The target is the FAD assembly factor SdhE from Gammaproteobacteria.

Target sequence: MTTDEQLASTDVEALRRLRWSCRRGMLELDLLLDAFLKHGFVKLDARGRETFERLLDYPDTTLLQLLMGQMQSSDRDVAHVVEFIRQTARHPS

Starting antibody Fv, with VH and VL each numbered sequentially: VH: EVTLKESGPALVKPTQTLTLTCTFSGFSHSTRYLLIGWIRQPPGKALEWLANIWMDMEISYNPSLKNRLTISKDTSKNQVVLTMTNMDPVDTATYYCARMSKRNTIVWGQGTMVTVSS VL: DIQMTQSPSSLSASVGDRVTITCLASEDIRKRLAWYQQKPGKAPKLLIYAADTLESGVPSRFSGSGSGTDYTLTISSLQPEDFATYYCQQQYEPLVTFGGGTKVEIK

Computed backbone of the complex, before any changes:
């Protein structure tokens, strides 16, 4: 197994864990996050992906308020990713 | 609120295949995001996860049992079915249907006791 | 896969005692951990999720803490109805794993 094959296997596992973390059990969140995983996550750079993973550590109510535009984050990285998730929901391609 | 009901045999002979059915009801939206799984507990022993089916038919199996397990979902019947081949007396356990709730926490069914003996 | 090591496997304590149960994950699970209570003959019941968030209706004497790989369930003042077996569960990946359980017996 080459280093590239090891990294590819790790990427598959990381993606499964990411999809697992995106399943919140709330329809609104599940729809928004599923759309983002399909159409937007690949467009994030490494900093954006790290920020997205940190965003998934938020309580569901906070995350929903941010993604619905009812709350604004003072963290610039979080605000950027939130806006990108919101844009992806409106324009999935 | 989603409810879960396990069904299947109480007694299975060694080498036979166990088939367990979990029927779910009370679901108010698409079953695409409903996660159903199976967990077992031998008498007096720890919980052991068996399988999940989640998202659009994504499946996860316990690696130590993977060759013996098959899980499937029939949304037209609101059922998730688990089969476990080549049953042995050590597989005697209470089998729980479970769903994943918020943050992938488990909501348990009542469980069904399955005894494997000749 | 992520292995969960739970300790102790059993303990005895008196009503009013402070009880702690530890769960160690084989890798960082980013506070993605749940605690369950199971009484004899019953299905497990959720107590705590996300390491430290108390489920609705669970008495405030239960609390959770921890980060990274090390997690703790605390019962601040043990009550007779707390006789049960307690399990941790990682919430980090689809390959679900549980701790081995801790049986709490009241003296």
């Amino acid at each position: 197994m080459t280093t590239d094959e090891q990294l590819a296997s790790t990427d598959v596992e990381a993606l499964r864990r990411l999809r697992w973390s995106c399943r919140r059990g709330m329809l609104e969140l599940d729809l928004l996050l599923d759309a983002f995983l399909k159409h937007g996550f690949v467009k994030l750079d490494a900093r954006g992906r790290e920020t997205f993973e940190r965003l998934l550590d938020y309580p569901d109510t906070t995350l929903l308020q941010l993604l619905m535009g009812q709350m604004q984050s003072s963290d610039r990285d979080v605000a950027h990713v939130v806006e990108f998730i919101r844009q992806t929901a409106r324009h999935p391609s | 609120e989603v409810t879960l009901k396990e069904s299947g045999p109480a007694l299975v002979k060694p080498t036979q295949t166990l088939t367990l059915t979990c029927t779910f009801s009370g679901f108010s939206h698409s079953t695409r995001y409903l996660l159903i799984g199976w967990i077992r507990q031998p008498p007096g022993k720890a919980l052991e996860w068996l399988a999940n089916i989640w998202m659009d038919m994504e499946i996860s199996y316990n690696p130590s049992l993977k060759n013996r397990l098959t899980i499937s979902k029939d949304t037209s019947k609101n059922q998730v079915v688990l089969t476990m081949t080549n049953m042995d007396p050590v597989d005697t356990a209470t089998y729980y249907c479970a769903r994943m709730s918020k943050r992938n926490t488990i909501v348990w069914g009542q469980g069904t006791m399955v005894t494997v003996s000749s | 896969d992520i292995q969960m090591t739970q300790s102790p496997s059993s303990l005895s304590a008196s009503v009013g005692d402070r009880v702690t149960i530890t769960c160690l994950a084989s890798e960082d699970i980013r506070k993605r951990l749940a605690w369950y209570q199971q009484k004899p003959g019953k299905a497990p019941k959720l107590l705590i999720y996300a390491a430290d968030t108390l489920e609705s209706g669970v008495p405030s004497r239960f609390s959770g803490s921890g980060s990274g790989t090390d997690y703790t369930l605390t019962i601040s003042s043990l009550q007779p109805e707390d006789f049960a077996t307690y399990y941790c569960q990682q919430q980090y990946e689809p390959l679900v794993t549980f701790g081995g359980g801790t049986k709490v017996e009241i003296k």

Every structure and every effect on binding described here comes from computation, not experiment.

The predicted effect of VH E58I on binding is unfavorable. Glu58, in CDR-H2, forms a salt bridge with target Arg19. Isoleucine cannot pair with that charge, a likely cost, though the variant cannot be placed reliably on the target. The starting design remains the baseline.

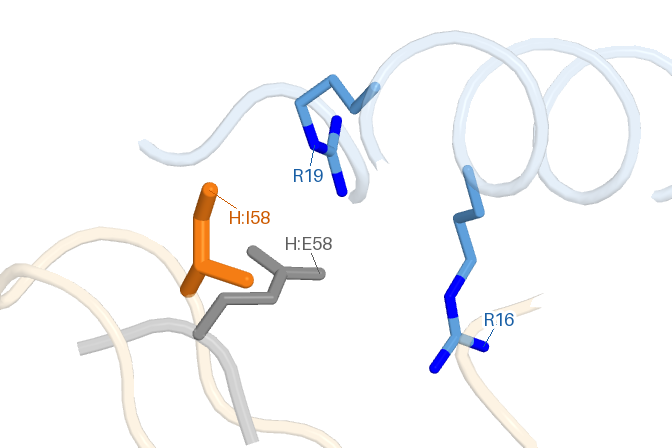
VH E58I beside target Arg16 and Arg19, with the old side chain gray, the new one orange and target residues blue. In every panel, a dashed line is a polar contact in that particular model; the text counts only contacts that most of the models share.

Computationally, the variant carrying VH Y33F binds better than the baseline and replaces it. This CDR-H1 ring gives up its hydrogen bond to target Asp34, still lies against Asp30, Leu31 and Asp34, and now reaches Leu27. Its backbone bond to target Arg23 survives. The two leucines may suit a less polar ring.

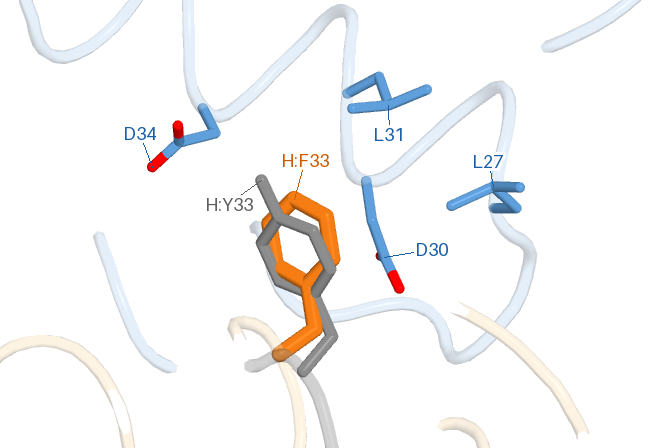
VH Y33F with target Leu27, Asp30, Leu31 and Asp34.

With VH N104K, the complex is predicted to form less readily. The CDR-H3 lysine keeps asparagine's contacts with target Trp20 and adds Arg23. However, VH Arg103 loses its salt bridge to target Asp60, and VH His29 leaves target Leu27. These losses may outweigh the local gain.

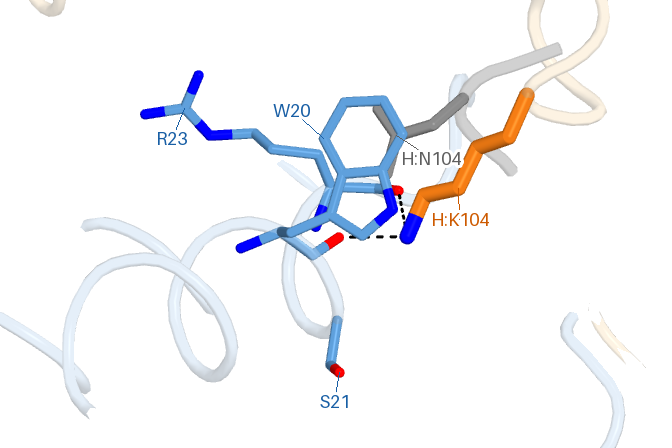
VH N104K with target Trp20, Ser21 and Arg23.

Consider VH M100S, S101T and K102S, which together worsen predicted binding. Met100 rests against target Trp20, whereas all three new CDR-H3 residues only graze the target. VH Asn104 also loses its hydrogen bond to the Trp20 backbone, so a looser hold on that tryptophan is a plausible cause.

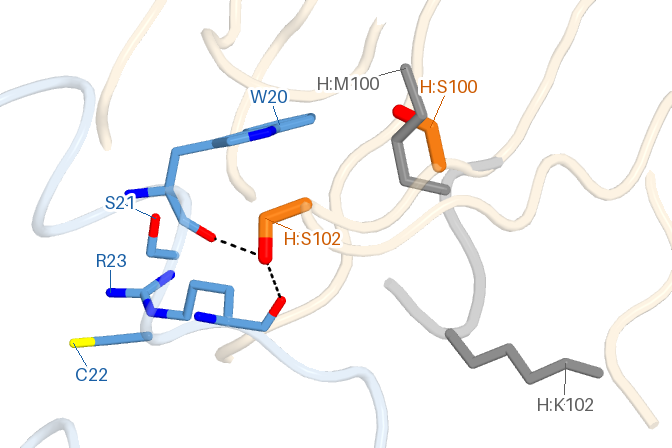
VH K102S and M100S with target Trp20 through Arg23, the old binder overlaid on the new pose.

The computed effect of VH F33I and S101T with VL R32K is strongly unfavorable. In the baseline, VH Phe33 covers the target's leucine patch, VH Ser101 has no lasting contact, and VL Arg32 bonds to target Ser21 and Asp57. The variant's geometry is uncertain, so losing the ring or the branched guanidinium is only a possible explanation.

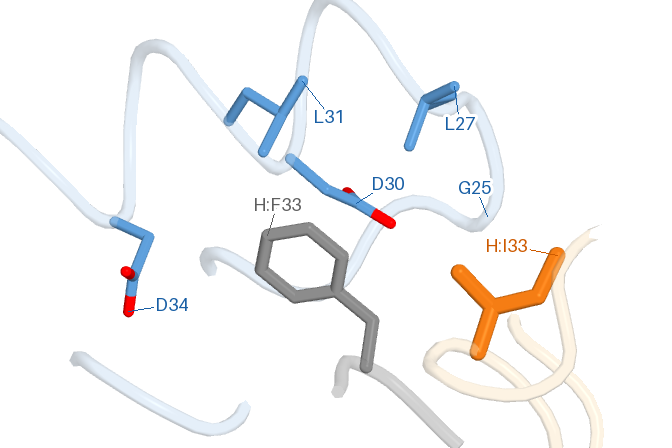
VH F33I with target Leu27, Asp30, Leu31 and Asp34.

In the model, the variant carrying VH T31N and S60Y binds better and becomes the baseline. Position 31 stays off the target, but Tyr60 in CDR-H2 reaches target Arg16, which serine does not. VL Glu93 also gains a backbone hydrogen bond to target Trp20. The ring's contact with arginine may help, although neither edit is tested alone.

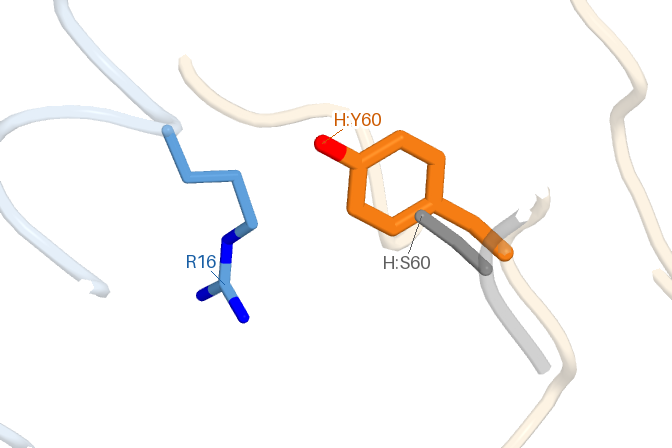
VH S60Y with target Arg16.

After VH F33Y and VL R30Y, the complex is expected to form much less readily. The first edit restores the hydroxyl whose removal was favorable, and the second removes the CDR-L1 charge that pairs with target Asp57. Both could contribute, but there is no dependable structure of the variant to show how.

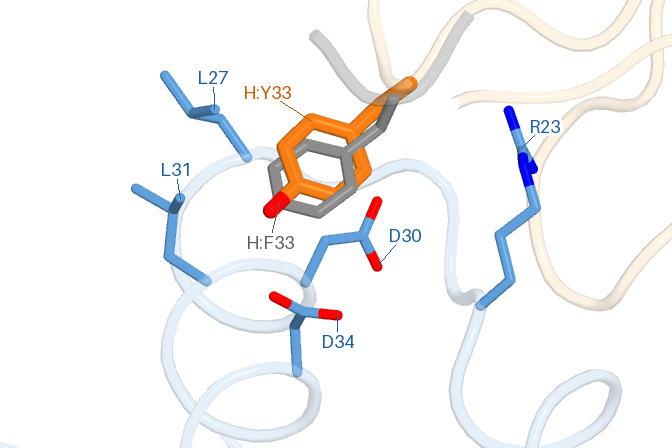
VH F33Y with target Arg23, Leu27, Asp30, Leu31 and Asp34.

Take VH L35A and W54F with VL Q91L, which worsen modelled binding. VH Ala35 lacks leucine's contact with target Trp20, and VH Phe54 keeps target Trp20 and Arg23 but loses Arg19. VL position 91 retains its backbone bond to Trp20. The two smaller VH side chains probably leave this helix less well covered.

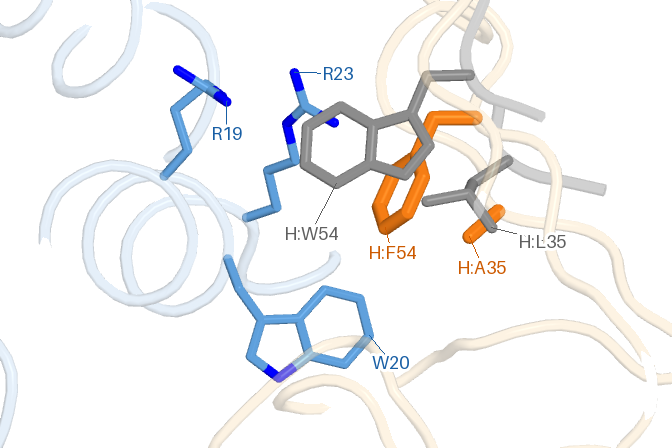
VH W54F and L35A with target Arg19, Trp20 and Arg23.

The predicted effect of VH L35I is neutral, and the baseline stands. Isoleucine meets target Trp20 as leucine does, consistent with their similar size and hydrophobicity. VH Phe33 loses its backbone bond to target Arg23 with no evident net cost.

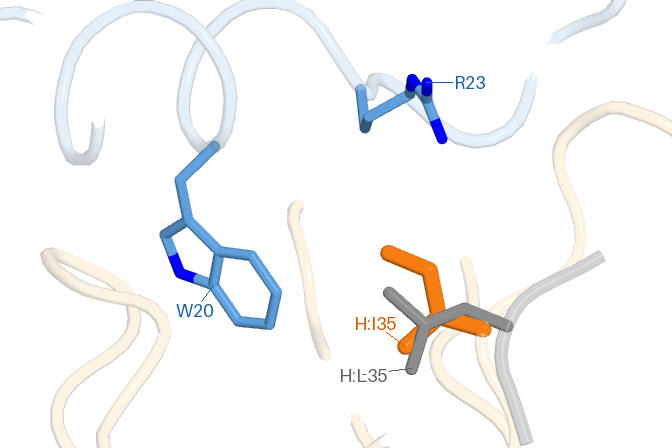
VH L35I with target Trp20 and Arg23.

Computationally, the variant carrying VH E58D and K102S with VL Q91L binds better and becomes the baseline. VH Asp58 keeps the salt bridge to target Arg19, and VL Leu91 keeps the backbone bond to target Trp20. Where VH Lys102 only skims the surface, Ser102 nestles against target Trp20 and Ser21 and hydrogen-bonds to the Trp20 and Arg23 backbones, while VH Met100 leaves Trp20. Serine's close fit may explain the gain, but it seems to depend on context, since it is absent alongside VH M100S and S101T.

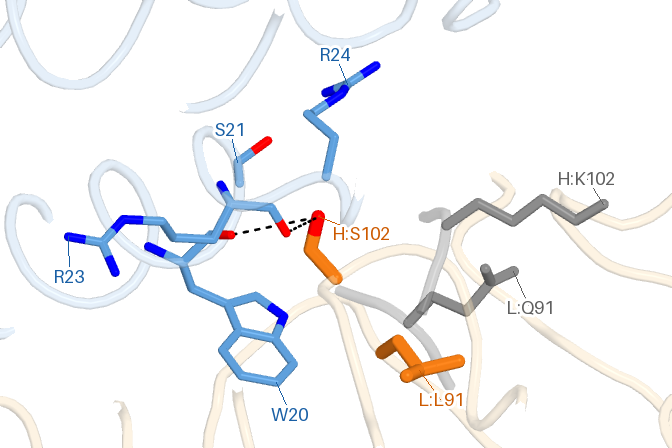
VH K102S and VL Q91L with target Trp20, Ser21, Arg23 and Arg24, the old binder overlaid on the new pose.

With VH H29L, R32D and M57D, the complex is predicted to form about as readily, and the edits are not kept. Position 29 loses target Leu27, position 32 loses a salt bridge to target Asp34, and position 57 loses a glancing contact with target Arg19. Removing VH Arg32 also relieves a like-charge approach to target Lys38, which may offset the losses.

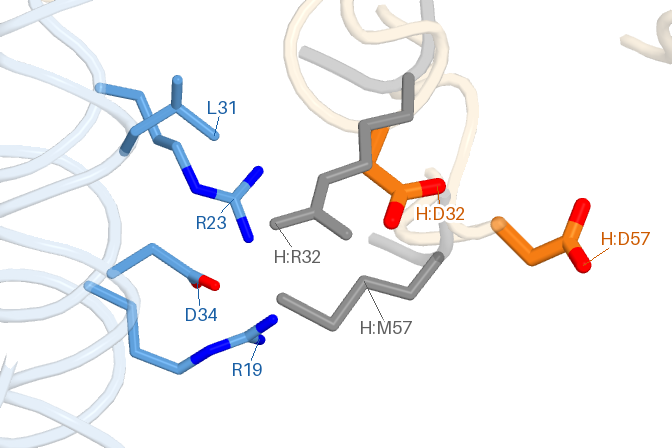
VH R32D and M57D with target Arg19, Arg23, Leu31 and Asp34.

Consider VH L35I and N104K with VL E55Q, which improve predicted binding and enter the baseline. VH Ile35 now touches target Arg23 as well as Trp20, and VL Glu93 regains its backbone bond to Trp20. Neither of the other edited positions holds a target contact before or after. On earlier baselines L35I alone is neutral and N104K unfavorable, so the contacts do not fully explain this gain.

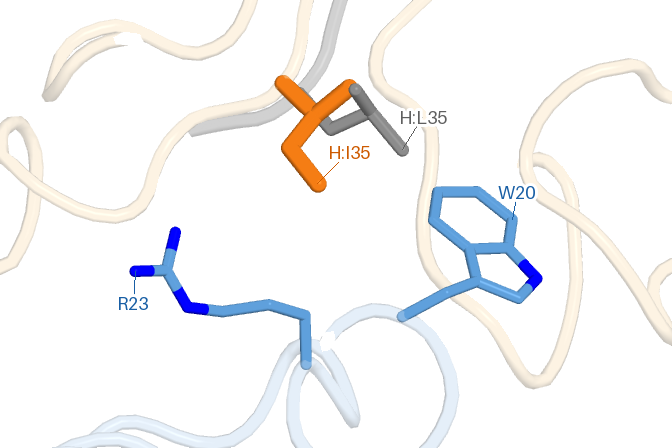
VH L35I with target Trp20 and Arg23.

The computed effect of VH I35Q and S102M with VL Y92M is strongly unfavorable. VH Met102 still lies against the target but makes none of serine's hydrogen bonds. VH Gln35 loses target Arg23, VL Met92 only brushes target Arg17 where tyrosine sits against it, and VH Arg99 releases the target's Gly25 backbone. The lost hydrogen bonds are a likely cause, though no edit is isolated.

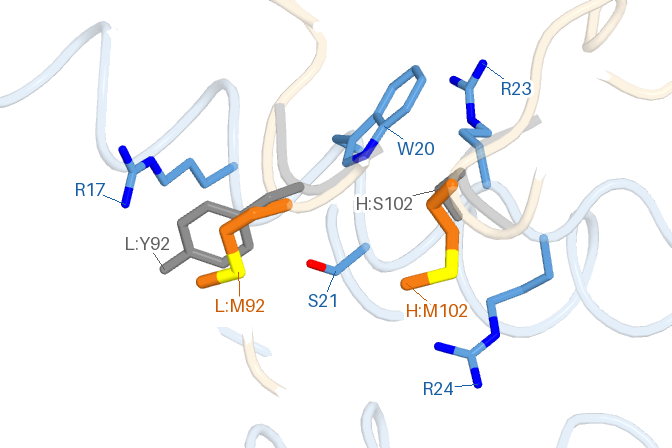
VH S102M and VL Y92M with target Arg17, Trp20, Ser21, Arg23 and Arg24.

In the model, the variant carrying VL E93R binds comparably to the baseline, which stays. This CDR-L3 position keeps its backbone bond to target Trp20, while both it and VL Glu27 lose salt bridges to target Arg17. Removing an acid from beside target Glu13 may compensate.

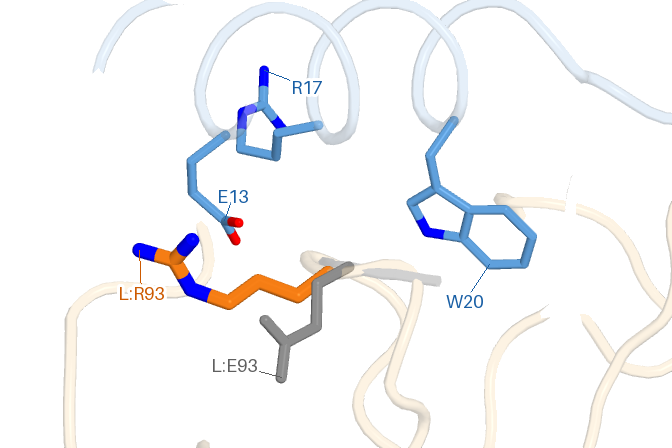
VL E93R with target Glu13, Arg17 and Trp20.

After VH S30R and Y60K with VL L91H, the complex is expected to form less readily. VH Arg30 gains contact with target Leu27, but VH Lys60 puts a positive charge beside target Arg16, which tyrosine by now touches only lightly. VH Asp58 loses its bridge to target Arg19, and VL His91 keeps the backbone bond to target Trp20 without leucine's packing. Repulsion and poorer packing may both count.

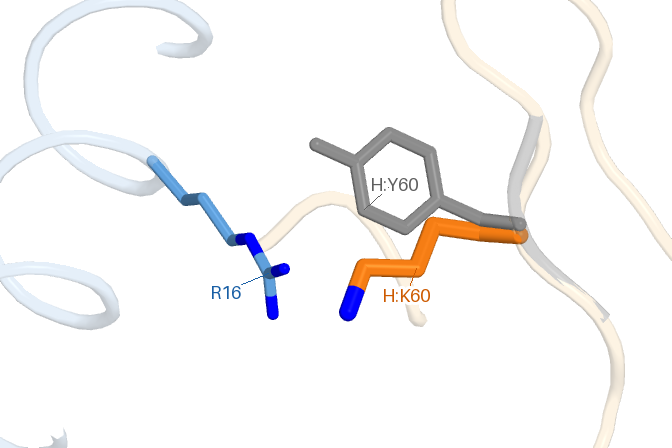
VH Y60K with target Arg16.

Take VH W54F, which leaves predicted binding about the same and is not adopted. The smaller ring loses target Arg19 but still meets Trp20 and Arg23. This tolerance, and the presence of VL Q91L in an improved variant, point to VH L35A as the likeliest liability when those three edits come together.

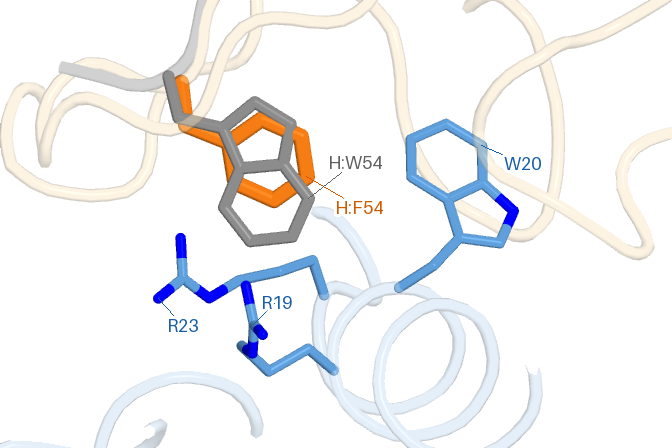
VH W54F with target Arg19, Trp20 and Arg23.

The best design carries VH T31N, Y33F, L35I, E58D, S60Y, K102S and N104K, plus VL E55Q and Q91L. Its interface is modelled with confidence, and it is predicted to bind far better than the start.

Final sequence: VH: EVTLKESGPALVKPTQTLTLTCTFSGFSHSNRFLIIGWIRQPPGKALEWLANIWMDMDIYYNPSLKNRLTISKDTSKNQVVLTMTNMDPVDTATYYCARMSSRKTIVWGQGTMVTVSS VL: DIQMTQSPSSLSASVGDRVTITCLASEDIRKRLAWYQQKPGKAPKLLIYAADTLQSGVPSRFSGSGSGTDYTLTISSLQPEDFATYYCQQLYEPLVTFGGGTKVEIK

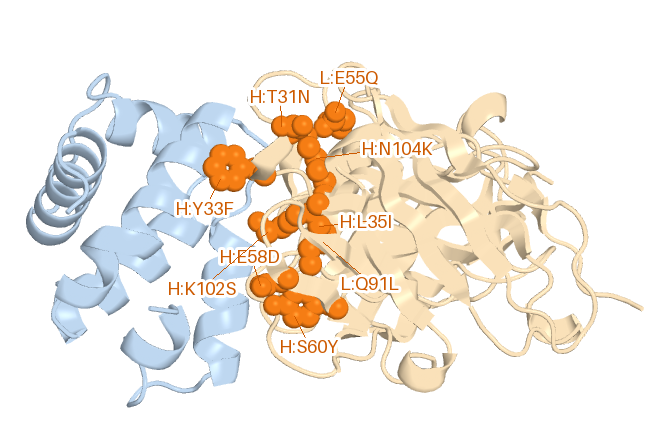
The final complex, with the target pale blue, the binder pale orange and side chains that differ from the start as orange spheres.

The predictions favor a binder that surrounds target Trp20 with nonpolar side chains: isoleucine or leucine at VH 35, an aromatic ring at VH 54, and VL Leu91, Pro94 and Val96. They prefer phenylalanine to tyrosine at VH 33, over target Leu27 and Leu31, and appear to favor a small hydrogen-bonding serine at VH 102, against the target backbone from Trp20 to Arg23. Around this core, the favored designs pair an acid at VH 58 with target Arg19, VL Arg30 and Arg32 with target Asp57, and VH Arg103 with target Asp60, while VL Tyr92 lies on target Arg17. VL 93 tolerates either charge.

The predictions disfavor replacing the VH 58 acid with isoleucine. On the weaker evidence of combined edits, they also argue against alanine or glutamine at VH 35, methionine at VH 102, a positive charge beside target Arg16, and removing the VH 33 ring or the CDR-L1 arginines.